# A nanobody against aegerolysin

A tryptophan in a surface loop is the landmark of this site on aegerolysin from Enhydrobacter aerosaccus. Beside it runs a strand bearing both greasy and charged side chains. All structures and effects on binding here are a model's reasonable guesses, not measurements.

Target sequence: MTAPVAFADDWADFELHNGSNFTIVSFTTNEGDGWSSNWLGRDRLEPGAAIEMRFSDRKGPCDVQFRVTASDGYKYEYTGNFCRIQNLYVYDKSIKWD

Starting nanobody: QVQLVESGGGLVQPGGSLRLSCAASGIILSIYTAGWYRQAPGKQRELVARSPNEYISLYADSVKGRFTISRDNDKSTVYLQMNSLKPEDTAVYYCNIVKTDSNYNIIEESWGQGTQVTVSS

The predicted pose of the binder on its target:
């Protein structure tokens, strides 16, 4: 059985999971023109919580820098494939995705 | 001056659907971030859905796949389509809009008065 795959230009919907012991306070991206505003705004993602992210008519580069900031000031900075990500898991001092 | 008026709440059976509307008079909605929040008795107000811009929407895990935020900029109205409603969705639902400057600082924020949604068990 084959799982669906995201095409290169369309960003996939995904879920952000906070598997860390800290509150997530920001999620931002950089597509080459600087860091975005905080997608969470003033909202916070508490330990153990998750948030679904959906995109409408969003095409762009698939490999995108992203930054997650935790309540203790720690910053996770990675490049991910936003055309294929289904889940993004934040742990203490690491991020994994599938 | 921005005024937000929610409507569309009511009493519905589990599995039912409701569509909430938030009329945002006096603004050009396309330059605002919109959101829906809810507060159940004895609980803190929580995020339900947020539309930071016209391309992205975010949803609390508890409403994943069931709720959709949308907007009609010509009518300055924000919507929340709620499907597959559960008793746990019972709350007062509040519309929120935010305007930011070019550096993304919040310069204006408004809340509606709320609309009651009750899902009978």
């Amino acid at each position: 059985m084959t799982a669906p795959v995201a095409f290169a230009d369309d960003w996939a919907d995904f879920e952000l999971h906070n598997g860390s012991n800290f509150t997530i306070v920001s999620f931002t991206t950089n597509e080459g023109d600087g860091w975005s505003s905080n997608w969470l705004g003033r909202d916070r993602l508490e330990p153990g919580a998750a948030i679904e992210m959906r995109f409408s008519d969003r095409k762009g580069p698939c490999d995108v820098q992203f930054r997650v900031t935790a309540s203790d000031g720690y910053k996770y900075e990675y490049t991910g494939n936003f055309c294929r990500i289904q889940n993004l898991y934040v742990y203490d001092k690491s991020i994994k995705w599938d | 001056q921005v005024q937000l008026v929610e409507s569309g709440g009511g009493l519905v059976q589990p599995g039912g659907s409701l569509r909430l509307s938030c009329a945002a008079s006096g603004i050009i909605l396309s330059i605002y971030t919109a959101g829906w929040y809810r507060q159940a008795p004895g609980k803190q107000r929580e995020l339900v859905a947020r539309s930071p811009n016209e391309y992205i929407s975010l949803y609390a895990d508890s409403v994943k796949g069931r709720f959709t935020i949308s907007r009609d900029n010509d009518k300055s109205t924000v919507y929340l389509q709620m499907n597959s409603l559960k008793p746990e969705d019972t709350a007062v639902y509040y519309c929120n809009i935010v305007k930011t400057d070019s550096n993304y600082n919040i310069i204006e924020e408004s809340w509606g008065q709320g609309t009651q949604v009750t899902v009978s068990s």

Numbering is sequential along each chain, not by an antibody scheme. Residues belong to the binder unless marked as the target's. Initially, CDR2 paired backbone to backbone with the target strand and covered target Trp39, while CDR3 reached target Ser37 and Arg42. Each mutant was built on, and compared with, the best design so far, the incumbent.

## The CDR2 strand

Once Ser57Thr and Leu58Phe were adopted, the binder was predicted to bind far more loosely. Ser57 had hydrogen-bonded to target Arg54 through the backbone, and Leu58 had nestled against target Trp39, Ile51 and Met53. The mutant had no reliable pose to explain the loss.

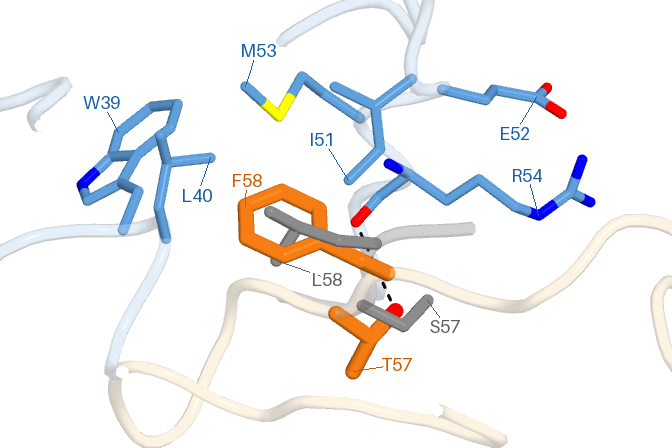
Ser57Thr and Leu58Phe near target Trp39, Ile51, Met53 and Arg54, with old side chains gray, new ones orange and target residues blue. Here and below, any dashes link polar atoms that lie close in one sampled model; the text counts only contacts that most of the models share.

With Ile56Phe and Leu58Tyr, predicted affinity was much lower than the incumbent's. Ile56 had lain against target Trp39 and Phe55. Two rings may have crowded this hydrophobic patch, although the complex could not be modelled confidently.

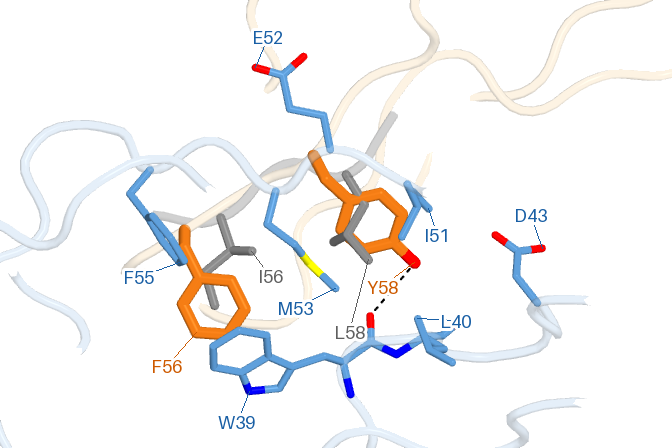
Ile56Phe and Leu58Tyr near target Trp39, Ile51, Met53 and Phe55.

For Tyr55Trp with Leu58Phe, the computed direction of binding was downward. Tyr55 had paired with the backbone of target Ser56. Placement was again uncertain, and a ring at 58 was the suspect common to these mutants.

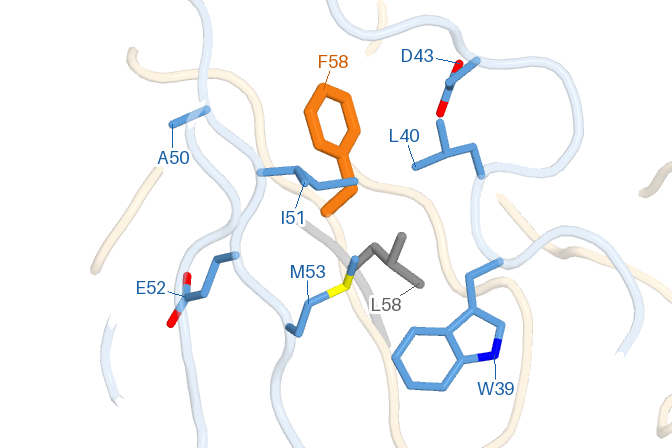
Leu58Phe near target Trp39, Ile51 and Met53.

Given Arg50Phe and Ser57Tyr, the binder was expected to hold on far more weakly. Arg50 had hydrogen-bonded to the backbone of target Trp39, touched target Leu40 and formed a salt bridge with target Asp43. Phenylalanine can make neither polar interaction, but no trustworthy pose emerged.

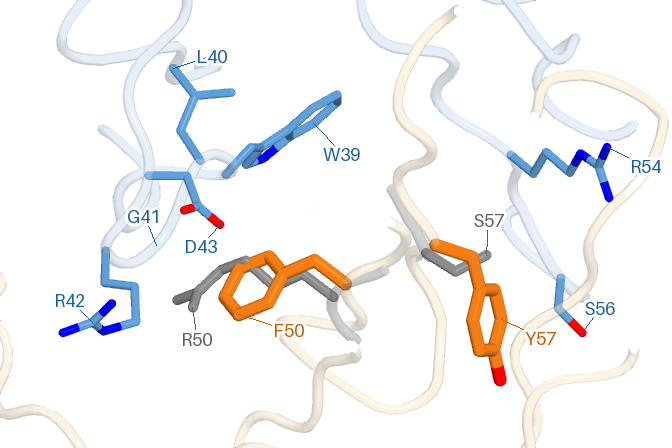
Arg50Phe and Ser57Tyr near target Trp39, Asp43 and Arg54.

## Around the tryptophan

Seemingly, Pro52Leu with Thr100Asp had much higher predicted affinity, and this mutant became the incumbent. Pro52 had only grazed target Trp39, whereas leucine packed against it, plausibly through longer reach. In CDR3, Asp100 brushed target Ser37, where threonine had made no lasting contact. Ser57 and Tyr104 also gained hydrogen bonds to the target backbone, at Arg54 and Ser36 respectively. Neither change could be credited alone.

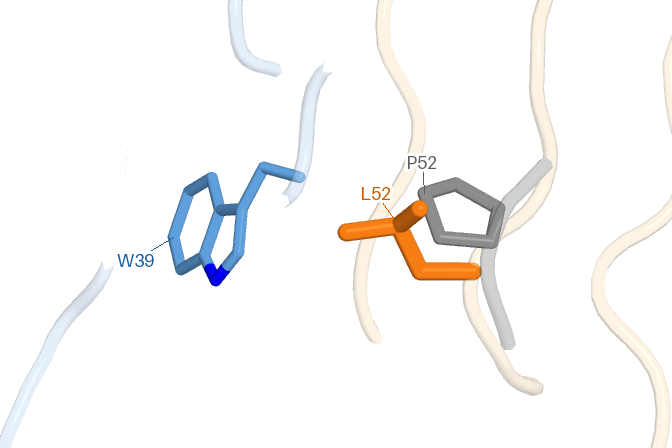
Pro52Leu beside target Trp39.

## Along the strand pairing

Tyr55Ala with Ser57Ile sent modelled binding sharply downward. Ala55 traded tyrosine's packing on target Arg58 for a backbone hydrogen bond there and no longer paired with target Ser56. Ile57 lost serine's bonds to target Arg54. The binder shifted, suggesting that the pairing had held it in register.

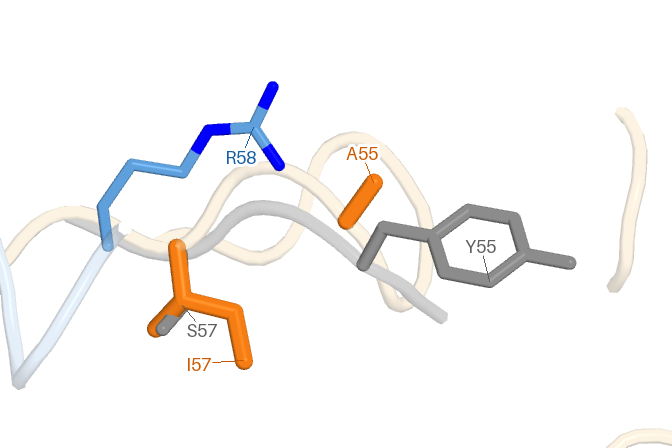
Tyr55Ala and Ser57Ile near target Arg58, with the old binder laid onto the new pose.

Once it carried Leu58Ile and Tyr59Glu, the binder was predicted to bind much less tightly. Ile58 kept leucine's hydrophobic partners. Glu59 kept the backbone bond to target Glu52 and gained a salt bridge with target Arg54, but brought its charge close to that same glutamate. Repulsion may have contributed, as may the loss of framework Phe67's backbone bond to target Arg54.

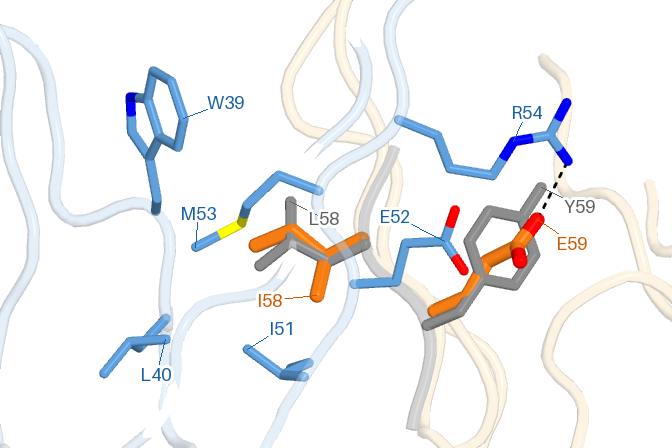
Leu58Ile and Tyr59Glu near target Trp39, Ile51, Glu52, Met53 and Arg54.

The computed affinity of Tyr59Arg with Asp100Asn was lower than the incumbent's. Arg59 mirrored the glutamate, bridging to target Glu52 while crowding the like charge of target Arg54. Neutral tyrosine probably suited this spot because either charge meets a repelling neighbour. Asn100 also left target Ser37, and Phe67 again lost its bond.

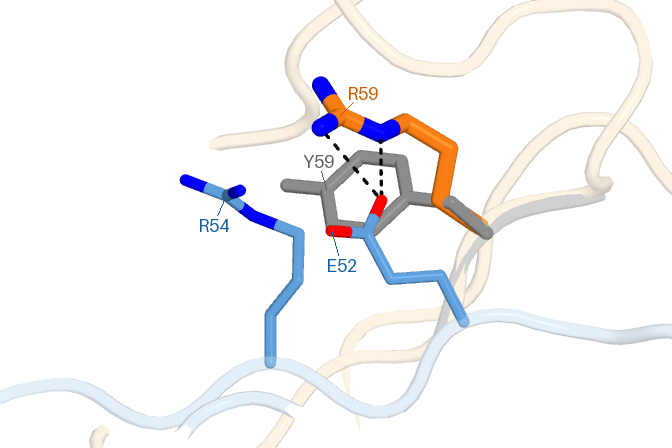
Tyr59Arg beside target Glu52 and Arg54.

For Ser57His with Leu58Met, the predicted trend was downward. His57 kept the backbone pairing but exchanged serine's additional bond to target Arg54 for one to target Ser56. Met58 touched the same residues as leucine, so the contacts offered little explanation.

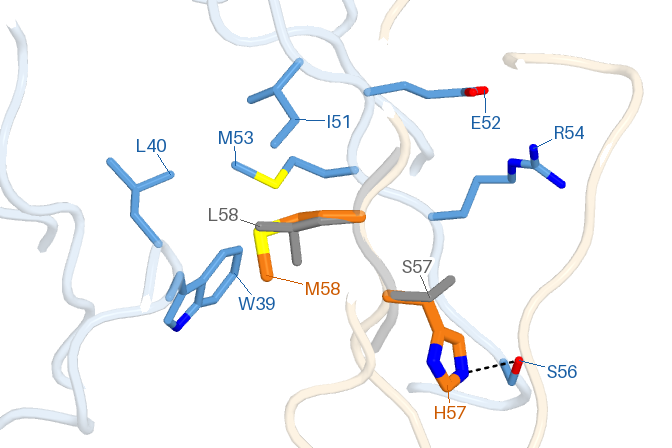
Ser57His and Leu58Met near target Trp39, Ile51, Met53, Arg54 and Ser56.

## CDR3 and the loops

With Tyr104Asp and Glu109Asp in place, the binder was predicted to bind more tightly, and both changes were carried forward. Tyr104 had spread over target Thr28, Ser37 and Asn38 and bonded to the backbone of target Ser36. Asp104 instead packed on and hydrogen-bonded to target Ser37, whose hydroxyl is a natural partner for a carboxylate. Asp109 retained glutamate's salt bridge with target Arg42. Shorter side chains may have fitted better, even though Leu58 lost touch with target Trp39.

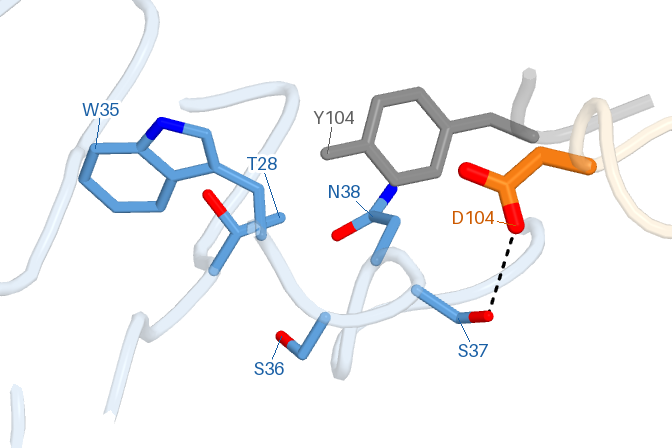
Tyr104Asp near target Thr28, Ser36, Ser37 and Asn38.

Seemingly, Tyr55Gly with Asp109Pro had lower modelled affinity than the new incumbent. Gly55 still paired with target Ser56 but had no ring to lay against target Arg58. Pro109 gave up the salt bridge to target Arg42. Glu108 took it over, but Asp104 came away from target Ser37, perhaps because CDR3 had rearranged.

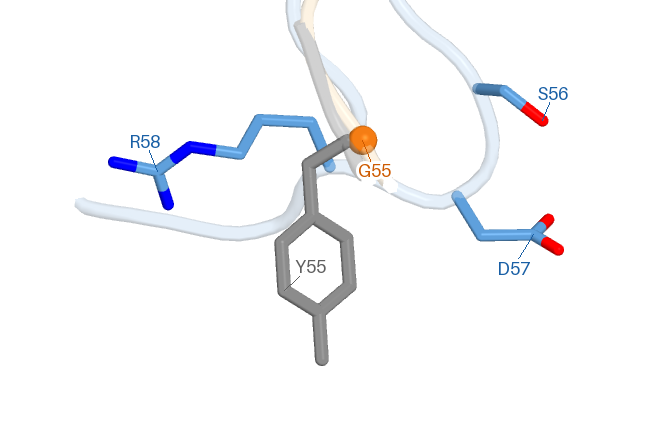
Tyr55Gly near target Ser56, Asp57 and Arg58.

## The hydrophobic patch and its margins

Leu52Ile with Ile56Arg moved predicted binding steeply downward. Ile52 still met target Trp39 and added target Ser37. Arg56 stayed on target Trp39 but abandoned target Phe55, reaching target Trp11, Glu31 and Arg58. The pose shifted and Tyr55 and Ser57 lost their backbone pairing, which a new salt bridge to target Glu31 apparently could not repay.

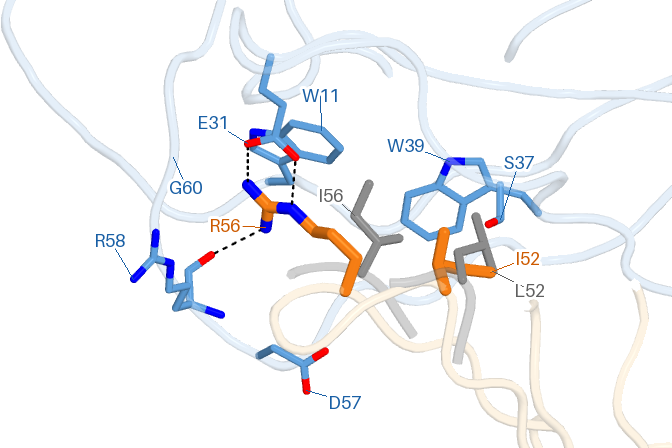
Leu52Ile and Ile56Arg near target Trp11, Glu31, Trp39 and Arg58, with the old binder laid onto the new pose.

After Leu52Arg and Tyr59Thr, the binder was expected to bind far more loosely. A charge replaced the leucine on target Trp39, and a short side chain replaced the ring across target Glu52 and Arg54. Without a dependable pose, the cause stayed open.

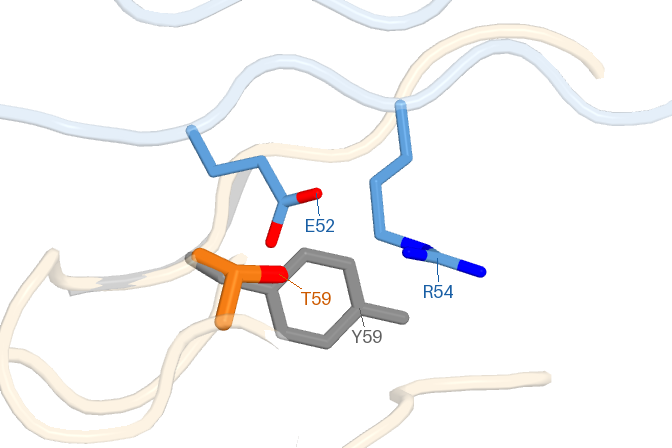
Tyr59Thr beside target Glu52 and Arg54.

Compared with the incumbent, Leu52Val with Asp109Gly had lower predicted affinity. Val52 still packed on target Trp39, but Gly109 lost the salt bridge to target Arg42. Asp104 again left target Ser37, suggesting that the acid at 109 helped position CDR3.

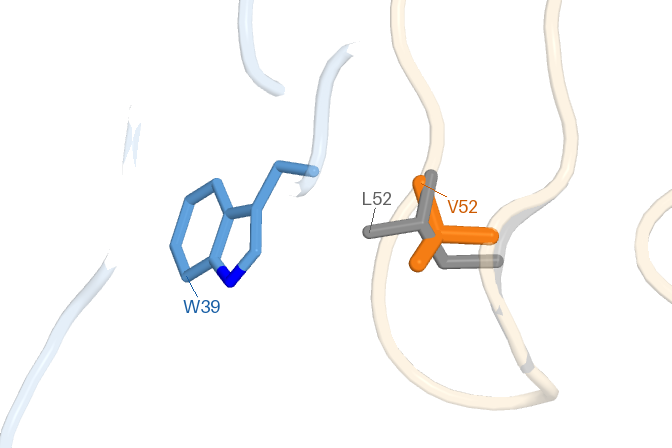
Leu52Val beside target Trp39.

For Ile56Val with Tyr59Thr, computed binding fell a long way. Both changes trimmed packing side chains, one against target Trp39 and Phe55, the other against target Glu52 and Arg54. Lost coverage was a plausible cause, but the model could not place this mutant confidently.

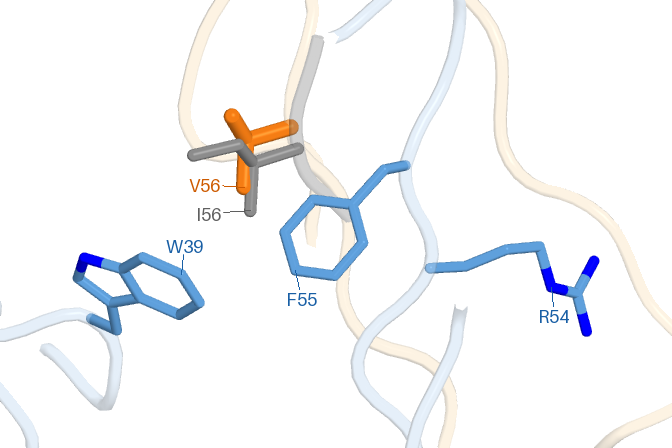
Ile56Val near target Trp39, Arg54 and Phe55, with the mutant laid onto the earlier design's pose.

Once Glu54Asn and Tyr59Glu were introduced, the binder was predicted to bind much more weakly. Glu54 had merely skimmed target Ser56, and Asn54 made no steady contact. Glu59 again formed a salt bridge with target Arg54, but this time lost the backbone bond to target Glu52. Hydrogen bonds from Phe67 and Asp104 also disappeared.

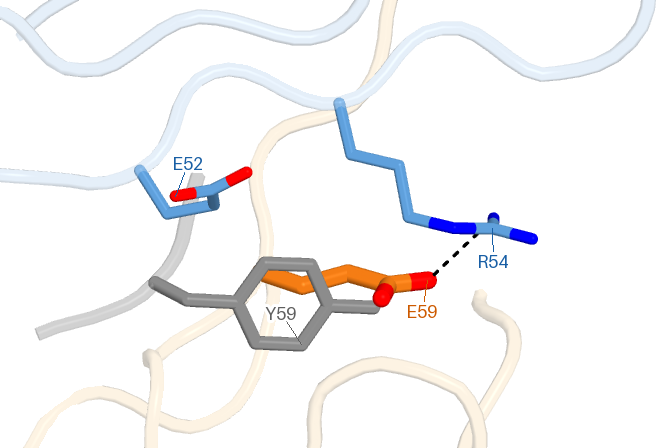
Tyr59Glu beside target Glu52 and Arg54.

## What this target wants

The best design combined Pro52Leu, Thr100Asp, Tyr104Asp and Glu109Asp. Its interface was confidently modelled, and its predicted binding was far stronger than at the start.

Final sequence: QVQLVESGGGLVQPGGSLRLSCAASGIILSIYTAGWYRQAPGKQRELVARSLNEYISLYADSVKGRFTISRDNDKSTVYLQMNSLKPEDTAVYYCNIVKDDSNDNIIEDSWGQGTQVTVSS

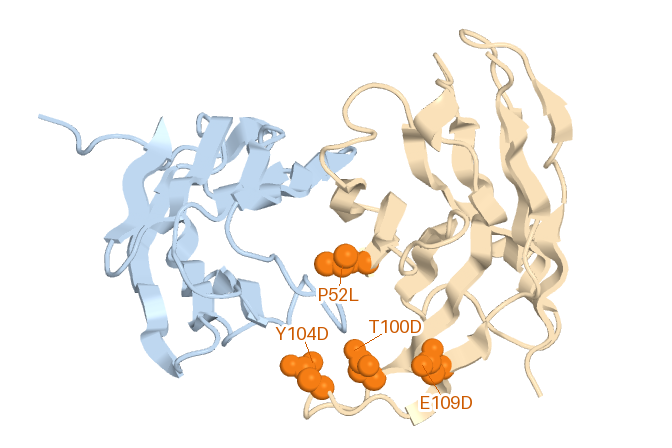
The final complex, with the target pale blue, the binder pale orange and side chains that differ from the start as orange spheres.

Changes always came in pairs, so preferences at single positions remain inferences. The predictions favor keeping the backbone pairing of Tyr55, Ser57 and Tyr59 with target Ser56, Arg54 and Glu52. That means a small, polar serine at 57 and neutral tyrosines at 55 and 59, lying against the target's charged side chains. They also favor medium-sized aliphatic residues on the hydrophobic patch: Leu52 and Ile56 on target Trp39, with Ile56 also reaching target Phe55, and Leu58 on target Ile51 and Met53.

At the margins, they favor a short acid at 104 for target Ser37 and an acid at 109 for target Arg42. Arg50's bond to the backbone of target Trp39 persisted in the final model, as did untested framework contacts from Tyr37 and Leu47 to target Asp43 and from Lys64 to target Glu15.

The predictions argue against rings at 58, larger residues at 57, a charge at 56 or 59, and removing the acid at 109. New salt bridges were no substitute for the strand pairing and the packing around it.